Mutations in a nanobody designed against a Roadblock/LC7 domain-containing protein

The target is a Roadblock/LC7 domain-containing protein from Nitrosopumilus sp.

Target sequence: MAEEISEYRVYEVRCKDVMEEEGVRFAGIIDESGKLLAGGFKPGVSPLEKDKEKFNRFLDRVIEISLRYEHKGTLGELNYVACRRDKVVLVSFPFPISKHLLLVSAEPNVSIEKLAEKICEIFGDSKLFSEWDMKTSN

Starting nanobody, numbered sequentially along the chain: DVQLQASGGGSVQAGGSLRLSCVASQNLPSRYLLGWYRQVPGSQRERVALIIEDFTGYAGSVEGRFTISRDNAKNSIYLQMNNLKPEDSAVYYCRASYRKSYWGQGTQVTVSS

A model of the two together, with the target as the first chain:
Amino acid sequence: MAEEISEYRVYEVRCKDVMEEEGVRFAGIIDESGKLLAGGFKPGVSPLEKDKEKFNRFLDRVIEISLRYEHKGTLGELNYVACRRDKVVLVSFPFPISKHLLLVSAEPNVSIEKLAEKICEIFGDSKLFSEWDMKTSN
Amino acid sequence: DVQLQASGGGSVQAGGSLRLSCVASQNLPSRYLLGWYRQVPGSQRERVALIIEDFTGYAGSVEGRFTISRDNAKNSIYLQMNNLKPEDSAVYYCRASYRKSYWGQGTQVTVSS
Repeated sequence: MAEEISEYRVYEVRCKDVMEEEGVRFAGIIDESGKLLAGGFKPGVSPLEKDKEKFNRFLDRVIEISLRYEHKGTLGELNYVACRRDKVVLVSFPFPISKHLLLVSAEPNVSIEKLAEKICEIFGDSKLFSEWDMKTSN
Repeated sequence: DVQLQASGGGSVQAGGSLRLSCVASQNLPSRYLLGWYRQVPGSQRERVALIIEDFTGYAGSVEGRFTISRDNAKNSIYLQMNNLKPEDSAVYYCRASYRKSYWGQGTQVTVSS
């Protein structure tokens, strides 16, 4: 019997595609509570931060900036937030309707603009998050 | 750009069956989200069936009666429609989505009581 497609199945496939991009370490869809709904670390890759409490606090800050404290209206919609650190590049893409976040981590030498462009290609650029962020509407 | 050509529509009495076909102008790798949608004039286009990799999904109104499948060798997507009802009458469109969405031209299905 065929399984019913949930949007999380589509997210899993797209996260796998993102993890195939050069330098990507992690690609996952997380909810407002920080729960991983789809994706994860590329096979064979370990988290740089192993302390769970530190990781959760960091994740909470990313969620705050990307989903909760965005500047709507005069500045337009938030497309992504990027952070370049000495050991890692982090990029987050908000799914504002479902209140989900696509989080990607990558090696520090990646081009953030090129990586973000590829991620938008993989998730459908012109409808990147509206087409996949429709599970609560028909 | 991907071009999709839908066919297989027609008129059938309630309880009958039809098989829709959609041929793509190029290969559609398994990462493409493929599907069938339908539209009655004056209404929004609604999702009927989806397939990505080995996973399928159906609208509740057609579950158990319709089956989506794909044949990669023929660049084709199919919709087997069994036990058809008058409310299944619509124009059926195939869709392929990866980065962009590509739509077929539609094929009319008419089910008479």

All structures and effects described here are computational predictions, and none has been confirmed by experiment.

The first candidate combines p.Tyr98Arg and p.Arg99Tyr in CDR3 and comes out ahead of the starting design in the prediction. Binder Tyr98 originally rests against target Arg14 and Ile122, whereas the arginine makes a backbone hydrogen bond to Arg14 and a salt bridge with target Asp17. The new Tyr99 keeps its predecessor's contact with target Glu121 and adds Ile122. The exchange plausibly puts the positive charge near an acid while preserving aromatic cover for a hydrophobic side chain. This candidate becomes the incumbent, the design against which the next is compared.

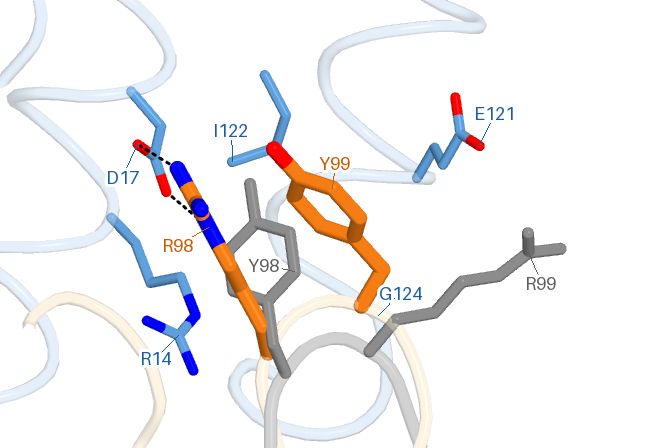
Mutations p.Tyr98Arg and p.Arg99Tyr near target Arg14, Asp17, Glu121 and Ile122, with old side chains in gray, new ones in orange and target residues in blue. In every panel, a dashed line is a polar contact in that particular model; the text goes by what most predictions agree on, which may be fewer bonds.

With p.Ile52Met and p.Asp54Ile in CDR2 and p.Ser101Asn in CDR3, predicted binding is much weaker. In the incumbent, Ile52 sits against target Ile5, Val10 and Val13, Ser101 hydrogen-bonds to target Asp125, and Asp54 has no consistent partner. The mutant cannot be placed reliably on the target. A flexible methionine may fit the hydrophobic patch less well than a branched isoleucine, but the mutations cannot be judged separately.

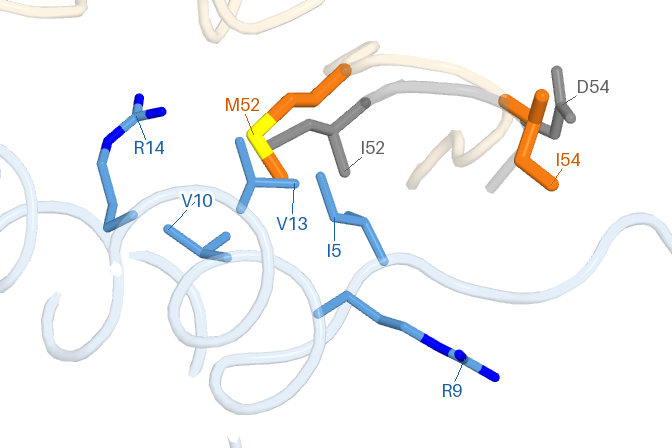
Mutations p.Ile52Met and p.Asp54Ile, with target Ile5, Arg9, Val10, Val13 and Arg14.

Pairing p.Arg31Lys in CDR1 with p.Ile51Met in CDR2 is expected to reduce affinity sharply. Binder Arg31 lies along target Val13 and Lys16, makes a backbone hydrogen bond to Arg14, and forms salt bridges with Asp17 and Glu20, while binder Ile51 only grazes target Ile5. No dependable complex emerges for the mutant. Suspicion falls on the more heavily engaged position 31, although this pair does not isolate it.

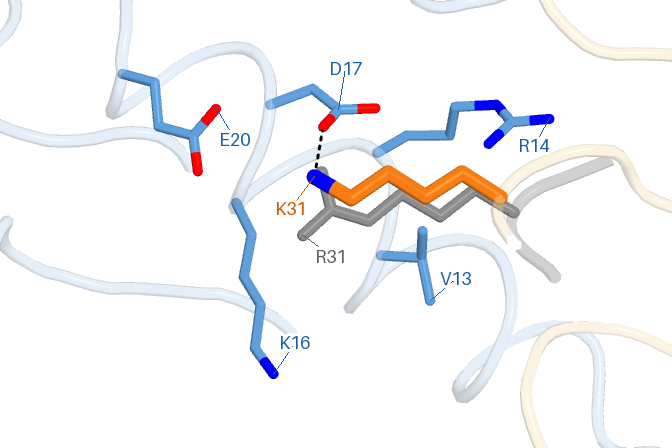
Mutation p.Arg31Lys, with target Val13, Arg14, Lys16, Asp17 and Glu20.

The single CDR1 mutation p.Leu33Phe underperforms in silico. The binder's leucine touches target Val10, and with phenylalanine the binding mode becomes uncertain. Both side chains are hydrophobic, so size or shape is the likelier difficulty. The incumbent retains Leu33.

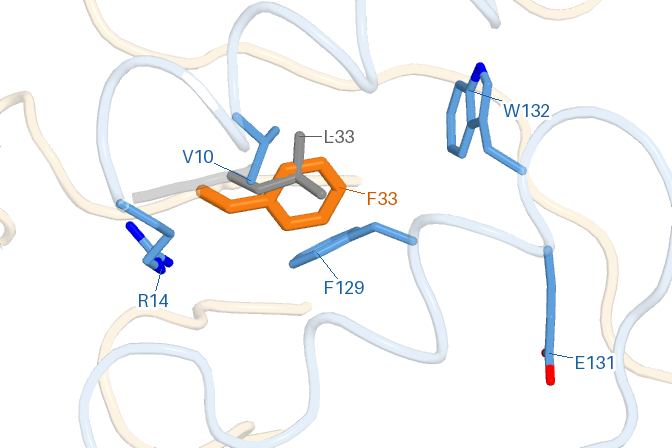
Mutation p.Leu33Phe, with target Val10, Arg14, Phe129, Glu131 and Trp132.

A candidate carrying p.Glu53Gly and p.Tyr58Phe in CDR2 and p.Ser97Ala in CDR3 comes out behind in the prediction. Glycine gives up the contact of Glu53 with target Val13 and its salt bridge with Lys16. Ala97 keeps the backbone hydrogen bond to target Arg14 but, lacking a hydroxyl, merely touches Asp125 where serine hydrogen-bonds to it. Phe58 brushes target Glu3, a marginal gain over the unengaged tyrosine. The nanobody also moves, gaining a salt bridge from its Arg47 to target Glu7 while losing the one from Arg95 to target Glu131 and the contact of Tyr99 with Glu121. The losses appear to outweigh the gains.

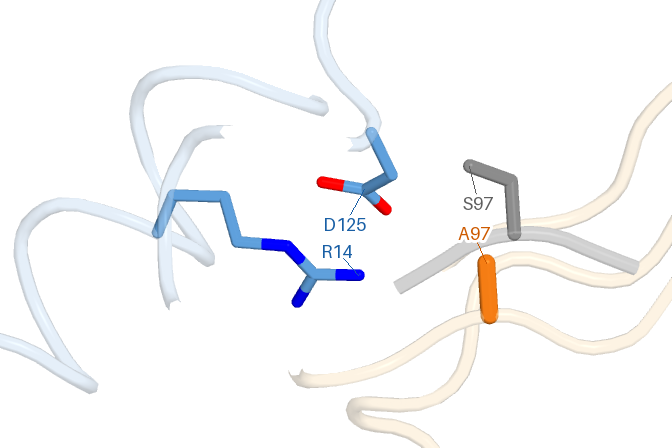
Mutation p.Ser97Ala, with target Arg14 and Asp125.

Combining p.Leu33Phe with p.Asp54Phe is expected to hurt considerably. Binder Leu33 is again removed from target Val10, and the mutant has no trustworthy placement. The setback exceeds that of p.Leu33Phe alone, suggesting a further cost at position 54. Because Asp54 has no regular partner on the target, the contacts do not explain that cost.

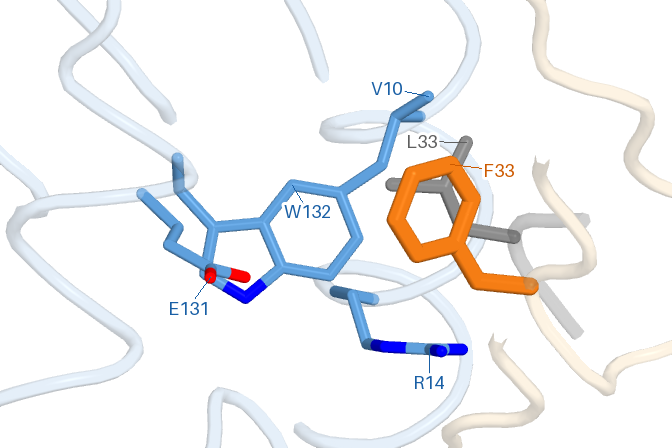
Mutation p.Leu33Phe, with target Val10, Arg14, Glu131 and Trp132.

On its own, p.Ser97Glu is expected to enhance affinity. The glutamate preserves the backbone hydrogen bond to target Arg14 and trades the serine's hydrogen bond to Asp125 for a salt bridge with Arg14. Elsewhere, binder Asp54 gains a main-chain hydrogen bond with target Glu3. A longer, acidic side chain plausibly suits the neighbouring arginine, and this candidate becomes the incumbent.

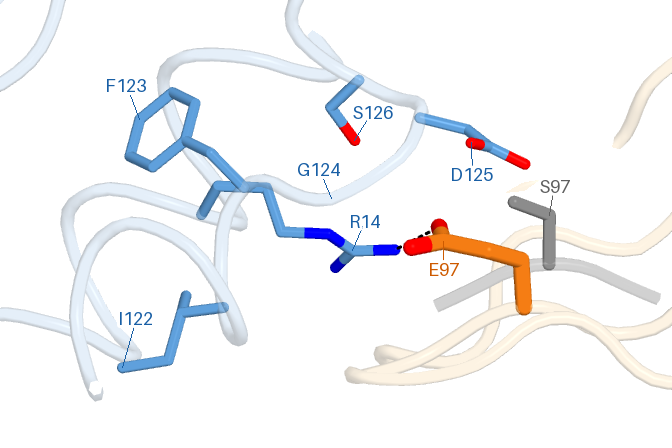
Mutation p.Ser97Glu, with target Arg14, Ile122, Asp125 and Ser126.

The next candidate introduces p.Pro29Ser in CDR1 with p.Thr56Ile and p.Tyr58Ser in CDR2, and it outperforms the incumbent in silico. Neither residue at position 29 engages the target consistently. Ile56 retains the threonine's main-chain hydrogen bond with target Ile5 but loses the one with Glu3 and the contact with Ala2. Position 58 exchanges a faint contact with target Trp132 for one with Glu4. These contacts offer no clear reason for the gain, and all three mutations are carried forward.

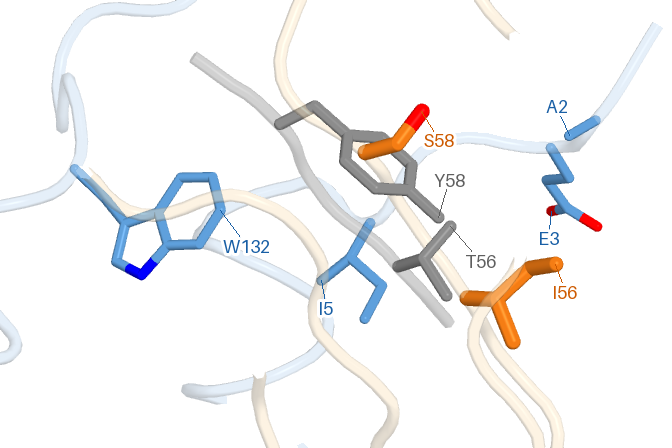
Mutations p.Thr56Ile and p.Tyr58Ser, with target Ala2, Glu3, Ile5 and Trp132.

Predicted binding is stronger when p.Leu50Ser and p.Ile51Ser, around the start of CDR2, accompany p.Arg98Lys in CDR3. Locally, contacts diminish. Leu50 rests against target Ile5 and Trp132, whereas Ser50 only skims Ile5, as position 51 does before and after. Lys98 lightly touches target Arg14 and Asp17, without the arginine's salt bridges to Asp17 and Glu20, and binder Arg31 loses touch with target Lys16. However, framework Arg47 gains a salt bridge with target Glu4, and binder Ser58 forms main-chain hydrogen bonds with Glu3 and Glu4. The smaller side chains may let the target's N-terminal loop settle against CDR2. The set becomes the incumbent.

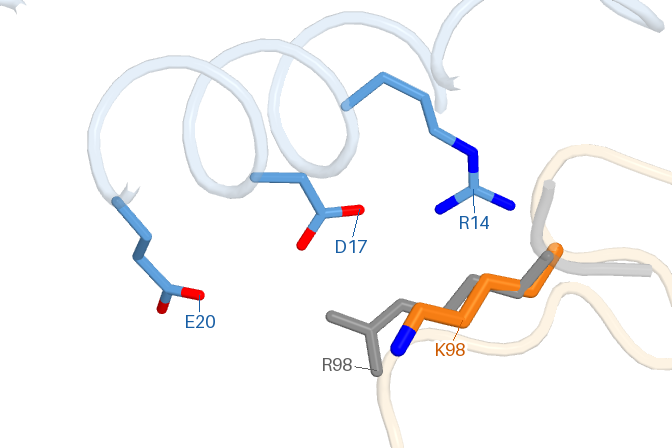
Mutation p.Arg98Lys, with target Arg14, Asp17 and Glu20.

Three CDR2 mutations, p.Ile52Met, p.Phe55Glu and p.Ser58Asn, together fall far behind in the prediction. Met52 still meets target Val10 and Val13 but no longer Ile5. Glu55 touches Ile5 and replaces the phenylalanine's packing against target Arg9 with a salt bridge, and binder Glu53 also pairs with Arg9. Asn58 keeps the main-chain bond to target Glu3 but not to Glu4. The added charge pairs apparently fail to compensate for altered hydrophobic packing and weaker backbone pairing.

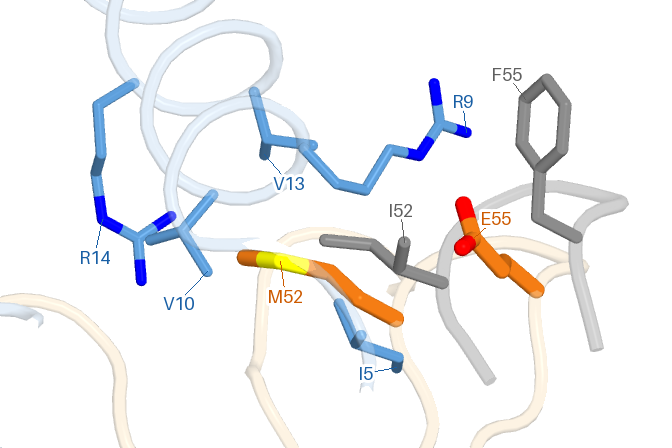
Mutations p.Ile52Met and p.Phe55Glu, with target Ile5, Arg9, Val10, Val13 and Arg14.

The combination of p.Ser51Asp, p.Phe55Tyr and p.Tyr99Ala greatly underperforms in silico, and its position on the target is unresolved. In the incumbent, Tyr99 lies against target Arg14, Asp17, Glu121 and Ile122, hydrogen-bonds to Asp17, and pairs its backbone with that of Asp125. Alanine can replace neither the ring nor the hydroxyl, making it the likeliest cause. A new charge near target Ile5 at position 51, or a hydroxyl near Arg9 at position 55, could also contribute.

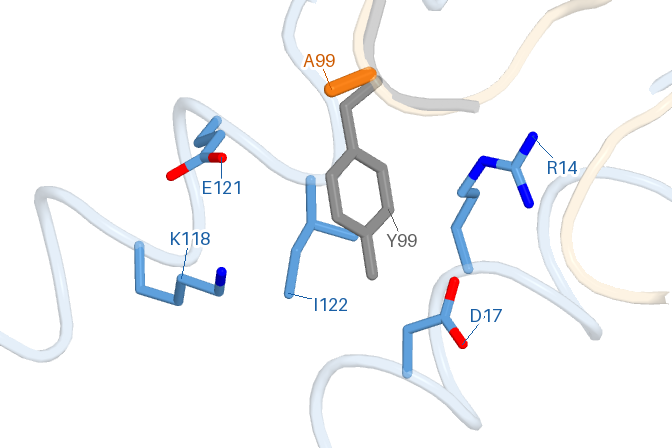
Mutation p.Tyr99Ala laid onto the incumbent's pose, with target Arg14, Asp17, Lys118, Glu121 and Ile122.

Restoring three starting residues through p.Ser51Ile, p.Ile56Thr and p.Glu97Ser is expected to hurt. Positions 51 and 56 keep their faint contacts with the target's N-terminal loop. Glu97, which in this incumbent touches target Asp125 and no longer shows its salt bridge, gives way to a serine that hydrogen-bonds to Asp125, and the backbone bond to Arg14 persists. Binder Glu63 gains a hydrogen bond to the backbone of target Ala2, but Ser58 loses its bond with Glu4. That loss may matter, and the result agrees with the earlier preference for Glu97.

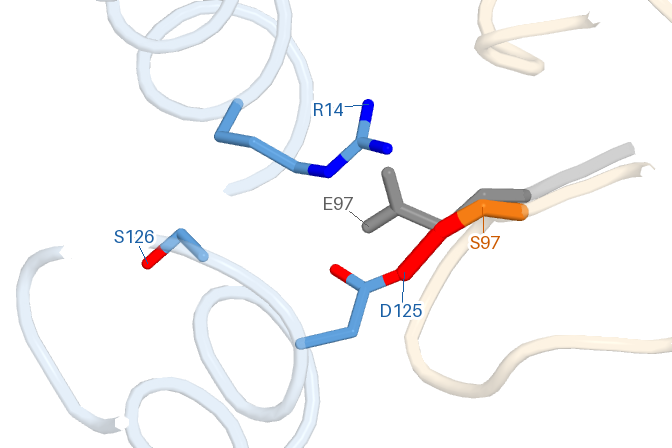
Mutation p.Glu97Ser, with target Arg14, Asp125 and Ser126.

Tested alone, p.Arg31Lys leaves predicted binding far weaker. The arginine touches target Val13, makes a backbone hydrogen bond to Arg14 and bridges Asp17 and Glu20, whereas the lysine variant yields no credible arrangement. Positive charge alone is therefore insufficient in the model, probably because the longer, branched guanidinium-bearing side chain can span both acids.

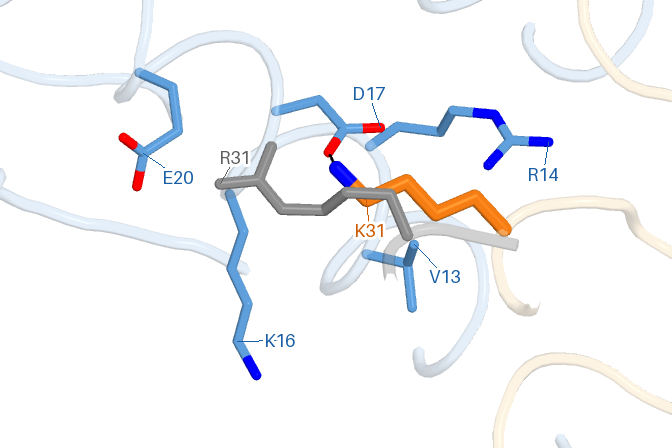
Mutation p.Arg31Lys, with target Val13, Arg14, Lys16, Asp17 and Glu20.

Together, p.Leu33Ile, p.Phe55Ile and p.Ile56Tyr are expected to reduce affinity substantially. They alter the binder residues that meet target Val10 and Arg9 and put a large ring where Ile56 lightly contacts Glu3 and Ile5. The mutant's placement is too uncertain to supply new contacts. Since all three sites stay largely hydrophobic, shape may be responsible, though no single mutation can be blamed.

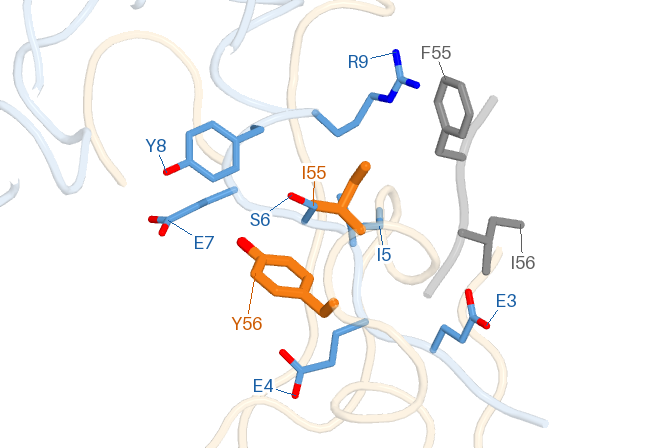
Mutations p.Phe55Ile and p.Ile56Tyr laid onto the incumbent's pose, with target residues Glu3 through Arg9.

The charge reversal p.Glu53Arg comes out far behind in the prediction. Binder Glu53 rests on target Val13 and forms a salt bridge with Lys16, and with arginine no convincing complex is obtained. Repulsion from Lys16, added to the lost bridge, is a reasonable explanation, and the setback with Gly53 is also consistent with a preference for an acid here.

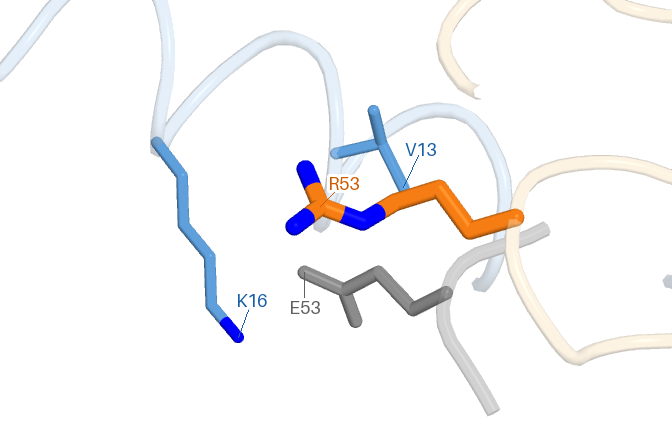
Mutation p.Glu53Arg, with target Val13 and Lys16.

The best design overall is the incumbent established by p.Leu50Ser, p.Ile51Ser and p.Arg98Lys, which also carries p.Pro29Ser, p.Thr56Ile, p.Tyr58Ser, p.Ser97Glu and p.Arg99Tyr. Its interface is modelled with confidence, and it far outperforms the starting nanobody in silico.

Final sequence: DVQLQASGGGSVQAGGSLRLSCVASQNLSSRYLLGWYRQVPGSQRERVASSIEDFIGSAGSVEGRFTISRDNAKNSIYLQMNNLKPEDSAVYYCRAEKYKSYWGQGTQVTVSS

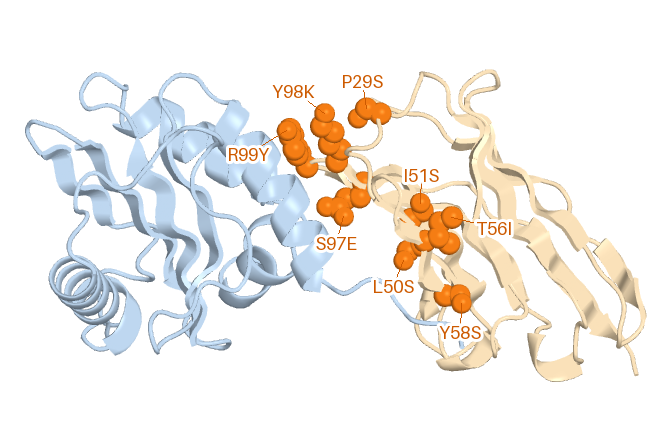
The final complex, with the target in pale blue, the nanobody in pale orange and side chains that differ from the start as orange spheres.

Against this target, the predictions favor a binder that matches both the charges and the hydrophobic patch of the helix running from Arg9 to Glu20. Single mutations support arginine at binder position 31 for target Asp17 and Glu20, glutamate at 53 for Lys16, glutamate at 97 beside Arg14, and leucine at 33 against Val10. Grouped mutations suggest, less directly, keeping Ile52 on target Ile5, Val10 and Val13, Phe55 against Arg9, and Tyr99 across Arg14, Asp17, Glu121 and Ile122. Small serines at binder positions 50, 51 and 58 accompany backbone pairing with target Glu3 and Glu4, supported by a salt bridge from binder Arg47. The predictions disfavor lysine at 31, phenylalanine at 33 and arginine at 53, and they counsel caution over stripping the ring from 55 or 99, or placing methionine at 52 or a hydrophobic residue at 54.